Nanobody substitutions against a SnoaL-like enzyme

The target was a predicted SnoaL-like aldol condensation-catalyzing enzyme from Actinomadura madurae.

Target sequence: MSAEIKNFVQRALAELIQTGDVDAFGKYLSDDFVHRRPDSTRNRVEWLAALRYALGPLAGMRVEILHVLADGDRVVMHSRRGLPGGPEIVVVDVLRVQDGLVAEVWEIIEPVAQAAAHLEWWETAGR

Starting nanobody, numbered sequentially along the chain: QVQLQESGGGLVQAGGSLRLSCAASGNTVSTYLMGWYRQAPGKEREFVAAISSSGEINYADSVKGRFTISRDNAKNTVYLQMNSLKPEDTAVYYCASGLKQYWGQGTQVTVSS

This is the structural model for those sequences.
């Protein structure tokens, strides 16, 4: 079960990365799919449109998978990514798989160059 | 293993045209995301154009309307037609396949004013 949904998620992403075929990737997503970041939410149509715009620029992106974990219907993918001409980032994706389809993704992105920006809040507490 | 070889670079006057080619082996260009990138001296590599396996095309804003990406499946080759070239287009141009970092060695394009 846990290995099966981890393999499913990784296969879906690998096909998108290899082919750049966003319509084919959309078949892995449920009709009510939602993509969430701390500052935005996109439905299936909006997410696929954003992905279609981004894939050319993301070609050549390096991805290092650090952890893939599963519990129940959730998969957590923890990765480090290097964008061509762009920042090094750390990404956590929490995916919910329902009825053999990805129904929801929560994505947290930490730009490595700006990782210290929020530490000021923590450090001022001890002044 | 995927190998990519760029060709067609050279020296051209501003306003001129060049056609770059990217010959692939170890993959089929019709089933891979294929892209062109460029790197000018002292600058980071930047996106130019890409074509997906389904034939969907994207361009960087700086080249839109001047450059055309295409592919020839029978020759397993991707092309970049560059028209109305500007000195700012001077760079080494790289072909890439997929997001798993298959890159060619690059071809120099120099546009003189």
């Amino acid at each position: 079960m846990s290995a099966e949904i981890k393999n499913f998620v990784q296969r879906a992403l690998a096909e998108l990365i290899q082919t750049g075929d966003v319509d084919a990737f959309g078949k892995y997503l449920s009709d009510d799919f939602v993509h969430r970041r701390p500052d935005s939410t996109r439905n299936r149509v909006e997410w696929l449109a954003a992905l279609r715009y981004a894939l050319g620029p993301l070609a050549g992106m390096r991805v290092e998978i650090l952890h893939v974990l599963a519990d129940g219907d959730r998969v957590v993918m923890h990765s480090r990514r290097g964008l061509p001409g762009g920042p090094e980032i750390v990404v956590v994706d929490v995916l919910r798989v329902q009825d053999g389809l990805v129904a929801e993704v929560w994505e947290i992105i930490e730009p490595v160059a700006q990782a210290a920006a929020h530490l000021e809040w923590w450090e001022t507490a001890g002044r | 293993q995927v190998q990519l070889q760029e060709s067609g670079g050279g020296l051209v006057q501003a306003g001129g045209s060049l056609r770059l080619s990217c010959a692939a082996s170890g993959n089929t260009v019709s089933t891979y995301l294929m892209g062109w990138y460029r790197q000018a001296p002292g600058k980071e590599r930047e996106f130019v154009a890409a074509i997906s396996s389904s034939g969907e095309i994207n361009y960087a804003d700086s080249v839109k309307g001047r450059f055309t990406i295409s592919r020839d499946n029978a020759k397993n080759t991707v092309y970049l037609q560059m028209n109305s070239l500007k000195p700012e287009d001077t760079a080494v141009y790289y072909c890439a396949s997929g997001l798993k970092q298959y890159w060619g060695q690059g071809t120099q394009v120099t546009v003189s004013s």

All structures and binding outcomes here are predictions, with no experimental measurements behind them.

S52M, in the binder's CDR2, was predicted to be strongly deleterious. Ser52 had rested against target Gly20, and the mutant could not be placed reliably on the target. Glycine lets a neighbour approach the backbone closely, so there was probably little room for methionine.

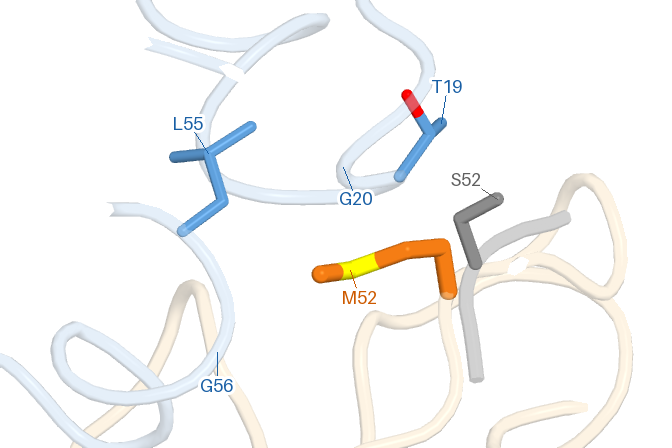
S52M near target Thr19, Gly20 and Leu55, with the old side chain gray, the new one orange and target residues blue. The close-ups each come from a single predicted structure, whose polar contacts are dashed; only those that persist from model to model count as bonds in the text.

In CDR3, G98F was also predicted to be highly deleterious. Gly98 had only grazed target Ile17, Gln18, Ala59 and Gly60, and no dependable complex emerged with phenylalanine. Those light contacts may have marked a gap too narrow for a ring.

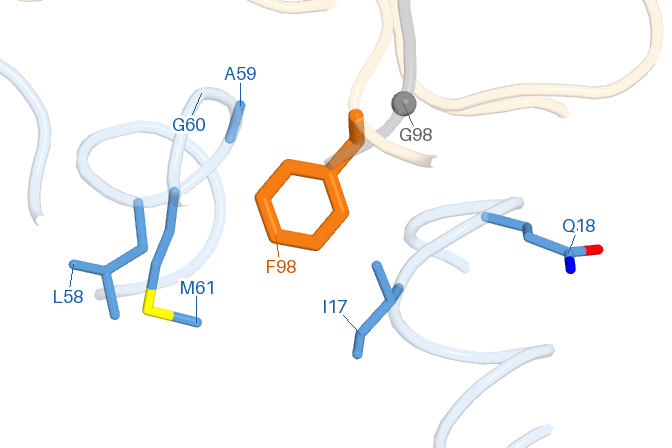
G98F near target Ile17, Gln18, Ala59 and Gly60.

The prediction for S54M in CDR2 was strongly deleterious. Ser54 had lightly touched target Asp21, whereas the mutant's binding position was uncertain. A small hydroxyl plausibly suited that carboxylate better than a long nonpolar chain did.

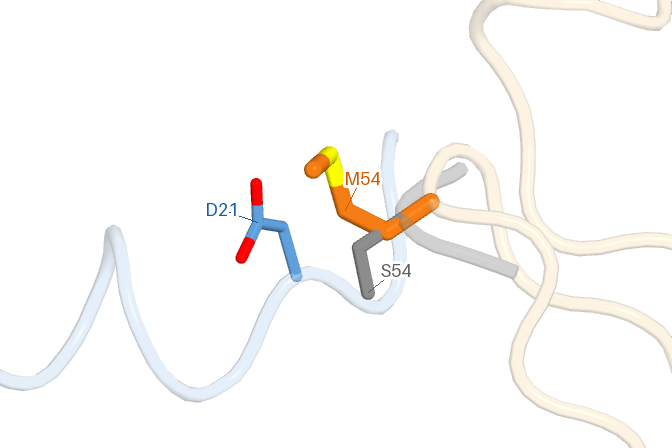
S54M beside target Asp21.

Together, L33G, S52T, E56S and K100W were predicted to be severely deleterious. In the parent, CDR1 Leu33 lay against target Gly20 and Ala59, binder Ser52 met the same glycine, and binder Glu56 formed a salt bridge with target Arg52. CDR3 Lys100 had no steady partner. The mutant lacked a reliable placement, and no single substitution could be blamed.

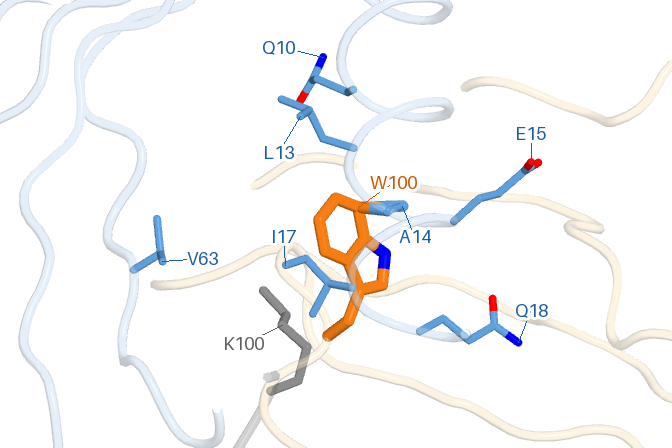
K100W from the combined mutant, near target Ala14, Ile17 and Gln18.

S53Y in CDR2 had a large deleterious effect in the prediction. Ser53 had nestled against target Thr19 and hydrogen-bonded to its backbone. The mutant gave no trustworthy complex, perhaps because tyrosine's bulk prevented such a close approach.

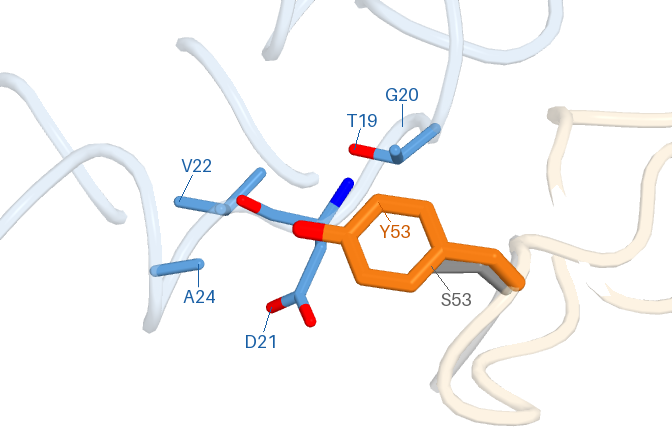
S53Y laid onto the parent's pose, near target Thr19, Gly20 and Asp21.

S54H was predicted to be deleterious, though less so than methionine at this site. The binder's serine had brushed target Asp21, and the histidine's contacts could not be established. Since histidine is polar, size may have mattered here as well as polarity.

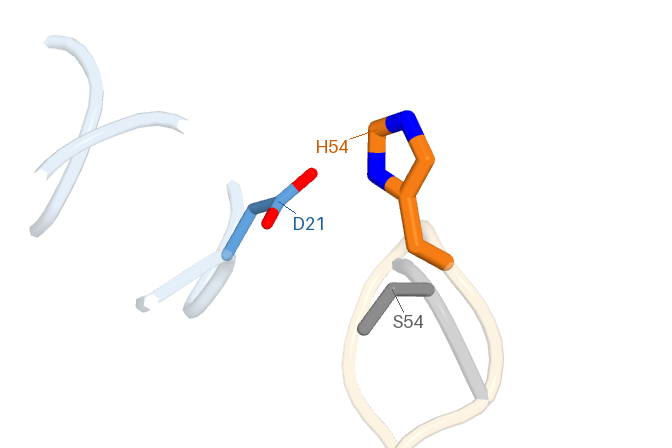
S54H beside target Asp21.

The CDR1 substitution Y32D was predicted to be strongly deleterious. Tyr32 had leaned on target Gln18, and the mutant had no well-defined bound arrangement. A short, acidic aspartate probably could not supply the same packing surface.

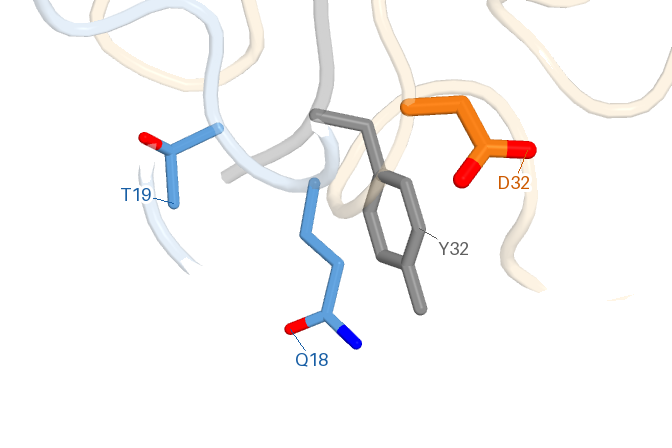
Y32D near target Gln18 and Thr19.

A mutant combining L33R, S53R, E56D and L99M was predicted to be highly deleterious. The replaced residues had contacted target Ile17 through Gly20, Arg52 and Ala59, and the new interface remained unresolved. Long, charged arginines at close-fitting sites were a possible cause, but their effects could not be separated from the others.

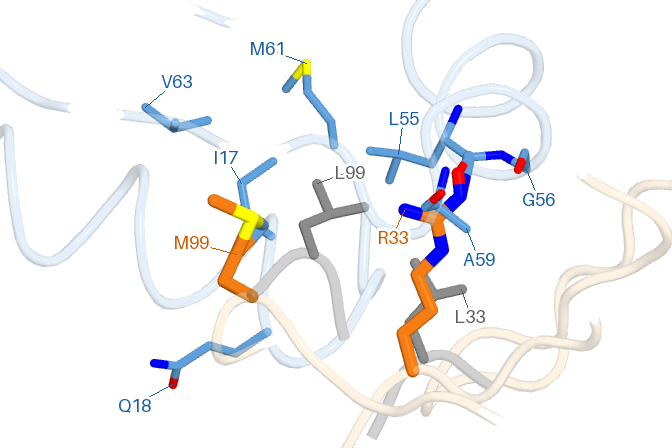
L33R and L99M near target Ile17, Gln18, Leu55 and Ala59.

Y32H, L33F, S52K and S54T were jointly predicted to be strongly deleterious. These binder positions had lined target Gln18 through Asp21, and the mutant could not be positioned with confidence. Phenylalanine and lysine may have crowded target Gly20, although neither was tested alone.

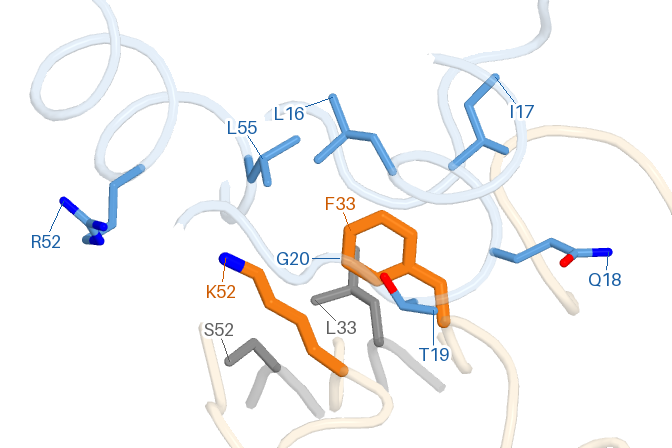
L33F and S52K near target Gln18, Thr19, Gly20 and Leu55.

L33V was predicted to be deleterious. Binder Leu33 had made a backbone hydrogen bond with target Gln18 while touching Gly20 and Ala59, and valine left the complex uncertain. Being shorter and branched nearer the backbone, it may have failed to span that surface.

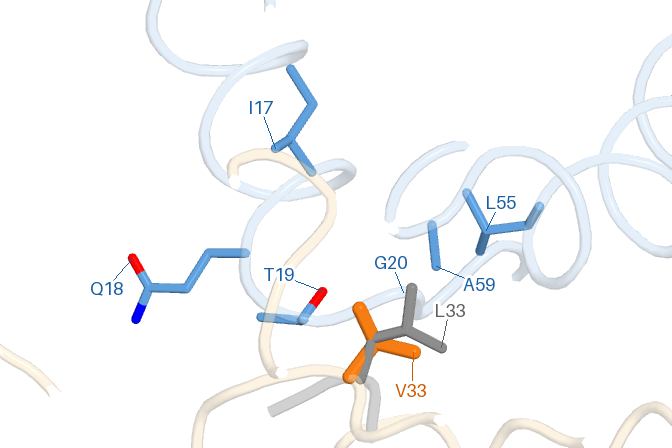
L33V near target Gln18, Gly20 and Ala59.

L99A in CDR3 was predicted to be beneficial, and this mutant became the parent. Leu99 had pressed against target Ile17, whereas alanine only skimmed Gln18. Binder Leu33 gained contact with target Thr19 and Leu58, and binder Asn58 with target Leu55, while binder Phe47 lost target Pro57. Removing bulk apparently let the neighbouring loops settle closer.

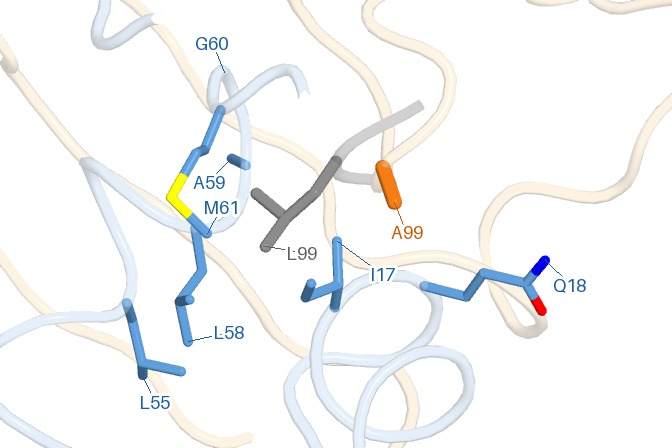
L99A near target Ile17, Gln18, Leu58 and Ala59.

A96Y, at the base of CDR3, was predicted to be beneficial and was carried forward with L99A. Ala96 had scarcely reached target Ala59, but tyrosine covered Ala59 and Gly60 and hydrogen-bonded to the Ala59 backbone. Such small residues leave the main chain accessible, which likely suited a flat ring bearing a hydroxyl. Binder Phe47 regained target Pro57, though binder Leu33 and Tyr37 lost target Leu58 and Pro84, respectively, and binder Ser53 lost a hydrogen bond to target Thr19.

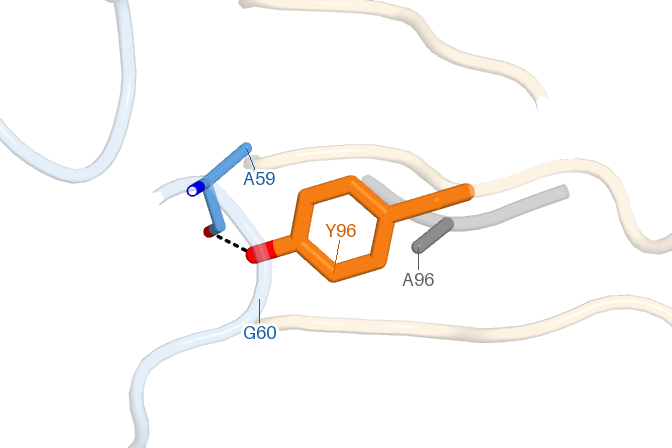
A96Y near target Ala59 and Gly60.

K100L was predicted to be neutral, leaving the parent unchanged. Neither lysine nor leucine at this CDR3 position made lasting contact with the target, which probably explained why the charge mattered little.

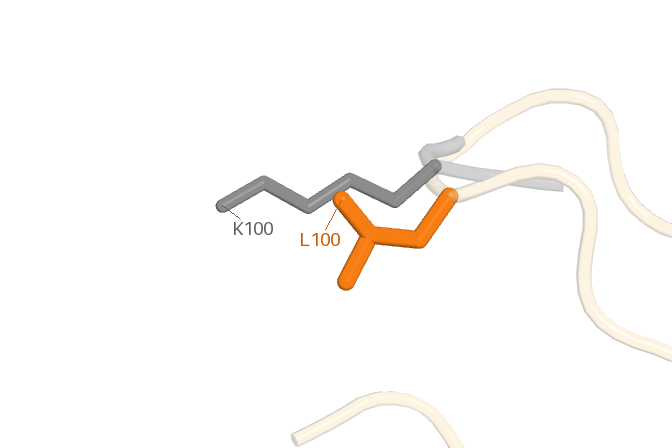
K100L, with no target residue close enough to draw.

The combination of T31N, Y32R, E56I and K100L was predicted to be beneficial and became the parent. Binder Ile56 gave up the salt bridge but still lay against target Arg52 and now reached Val22, suggesting that nonpolar packing could replace charge pairing. In CDR1, Arg32 kept the contact with target Gln18, and Asn31 grazed target Gln18 as well as Thr19. Binder Leu100 had no steady partner. Framework Tyr37 traded a hydrogen bond to the target Gly56 backbone for one to Pro57, and packed against Pro57 and Pro84. Binder Leu33 lost target Thr19, and binder Gln101 lost its bond to the target Met61 backbone. No single substitution could be credited.

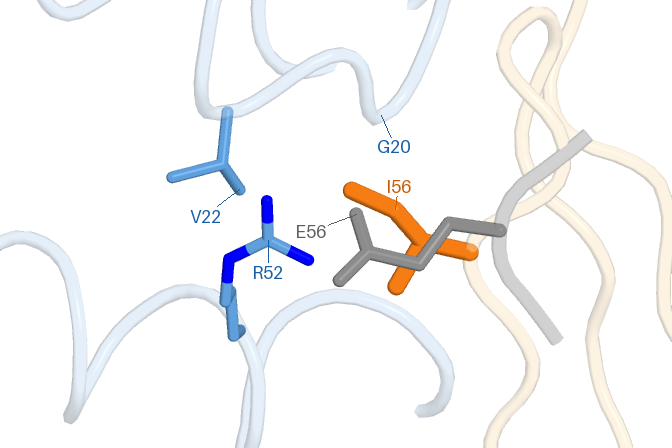
E56I from the combined mutant, near target Gly20, Val22 and Arg52.

Against this parent, L33I, S53Y, N58H and Y96F were predicted to be severely deleterious. Binder Leu33 and Ser53 had bonded to the target backbone at Gln18 and Thr19, binder Asn58 at Arg52 and Gly56, and binder Tyr96 by now at Gly56. No reliable complex remained. Phenylalanine lacks tyrosine's hydroxyl, but S53Y had been damaging alone and might have sufficed.

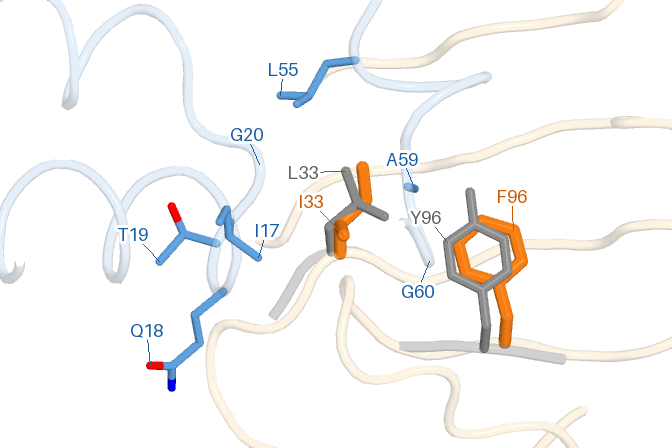
L33I and Y96F near target Gln18, Gly20, Ala59 and Gly60.

The reversion A99L was predicted to be strongly deleterious. Binder Ala99 now fitted against target Ile17 and Gln18, and restoring leucine left the binding position unresolved. The starting design had accommodated leucine, so the interface had presumably tightened around the smaller residue.

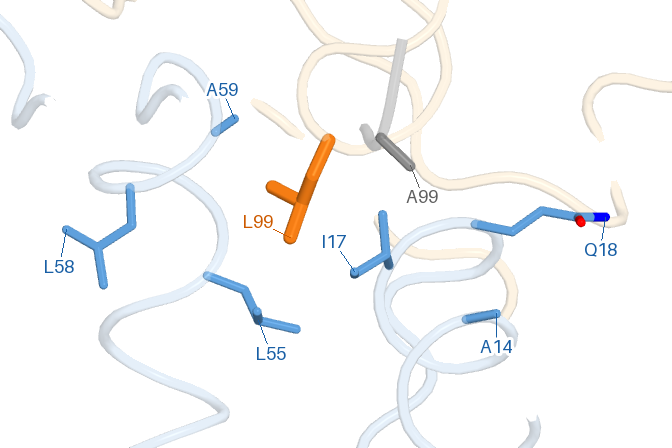
A99L near target Ala14, Ile17, Gln18 and Leu58.

For R32K, L33K, S52D and Y96S together, the prediction was highly deleterious. The parent's residues had covered target Gln18, Gly20, Ala59 and Gly60, and the mutant found no convincing placement. New charges beside target Gly20 and loss of the tyrosine ring were both plausible contributors.

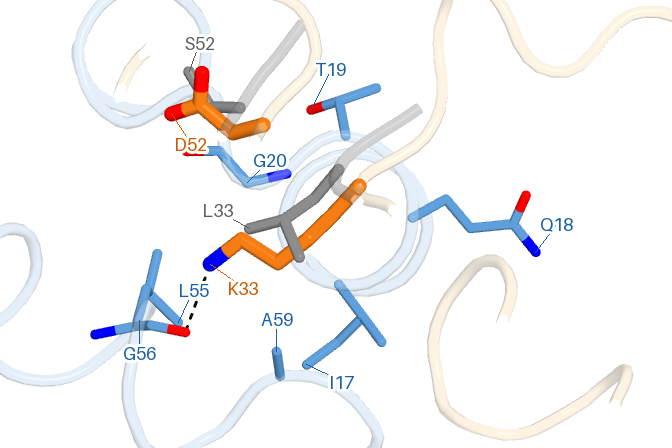
L33K and S52D near target Gln18, Gly20, Leu55 and Ala59.

S52N was predicted to be strongly deleterious. The binder's asparagine kept serine's contact with target Gly20 and added a hydrogen bond to its backbone. However, binder Ser54 lost its packing against target Asp21, and binder Ile56 lost target Val22 and Arg52. The larger residue seemed to gain its bond at the cost of displacing neighbouring parts of CDR2.

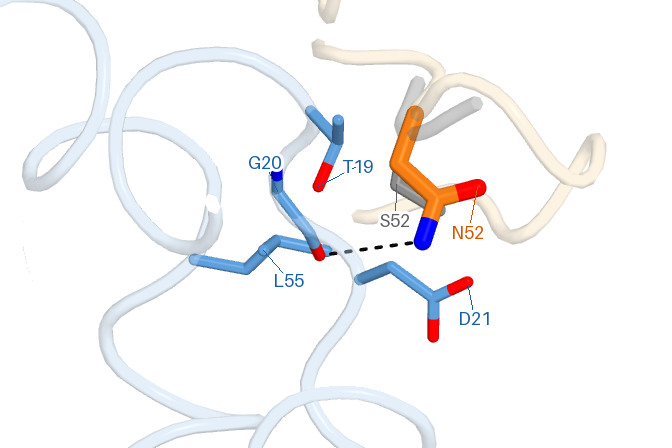
S52N near target Thr19, Gly20 and Asp21.

I56A was predicted to be deleterious. Binder Ile56 had rested on target Val22 and Arg52, while alanine made no consistent contact, suggesting that the site needed more reach. Binder Tyr37 and Ser54 also lost packing against target Pro57 and Asp21, respectively, and binder Asn58 lost its bond to target Gly56.

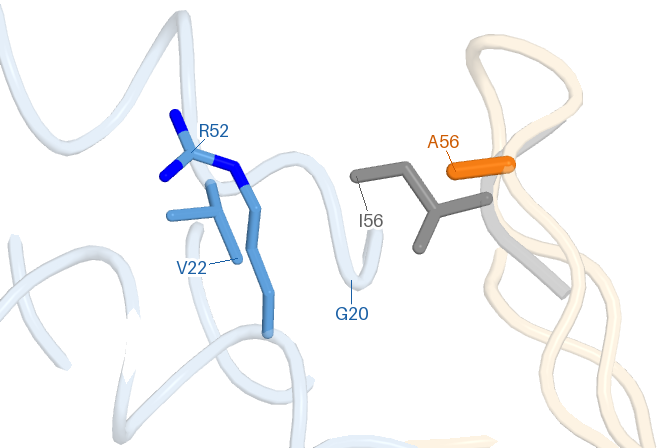
I56A near target Gly20, Val22 and Arg52.

The best design overall carried T31N, Y32R, E56I, A96Y, L99A and K100L. It was predicted to be far better than the start, with a confidently modelled interface.

Final sequence: QVQLQESGGGLVQAGGSLRLSCAASGNTVSNRLMGWYRQAPGKEREFVAAISSSGIINYADSVKGRFTISRDNAKNTVYLQMNSLKPEDTAVYYCYSGALQYWGQGTQVTVSS

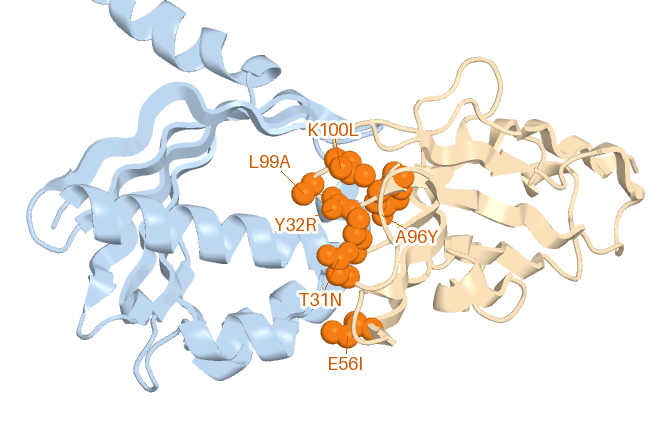
The final complex, with the target pale blue, the binder pale orange and side chains that differ from the start as orange spheres.

The predictions favored a close fit along target Ile17 to Val22 and Arg52 to Gly60, with hydrogen bonds directed largely at the backbone. Along the first stretch, the binder did best with Leu33, small serines at 52, 53 and 54, and alanine at 99 against target Ile17 and Gln18. Binder position 32 accommodated tyrosine or arginine, both long enough to cover target Gln18.

Along the second stretch, they favored binder Tyr96 over target Ala59 and Gly60, and a side chain such as isoleucine at binder position 56 to span target Val22 and Arg52. Binder Asn58 supplied further bonds to the target backbone. Binder Gln101 and framework Tyr37, Glu44, Phe47 and Trp103 extended the interface but were never varied, while position 100 accepted lysine or leucine. The predictions argued against enlarging binder positions 52 to 54, 98 or 99, shortening Leu33 or Ile56, placing aspartate at 32, or adding a hydrogen bond at the expense of neighbouring packing.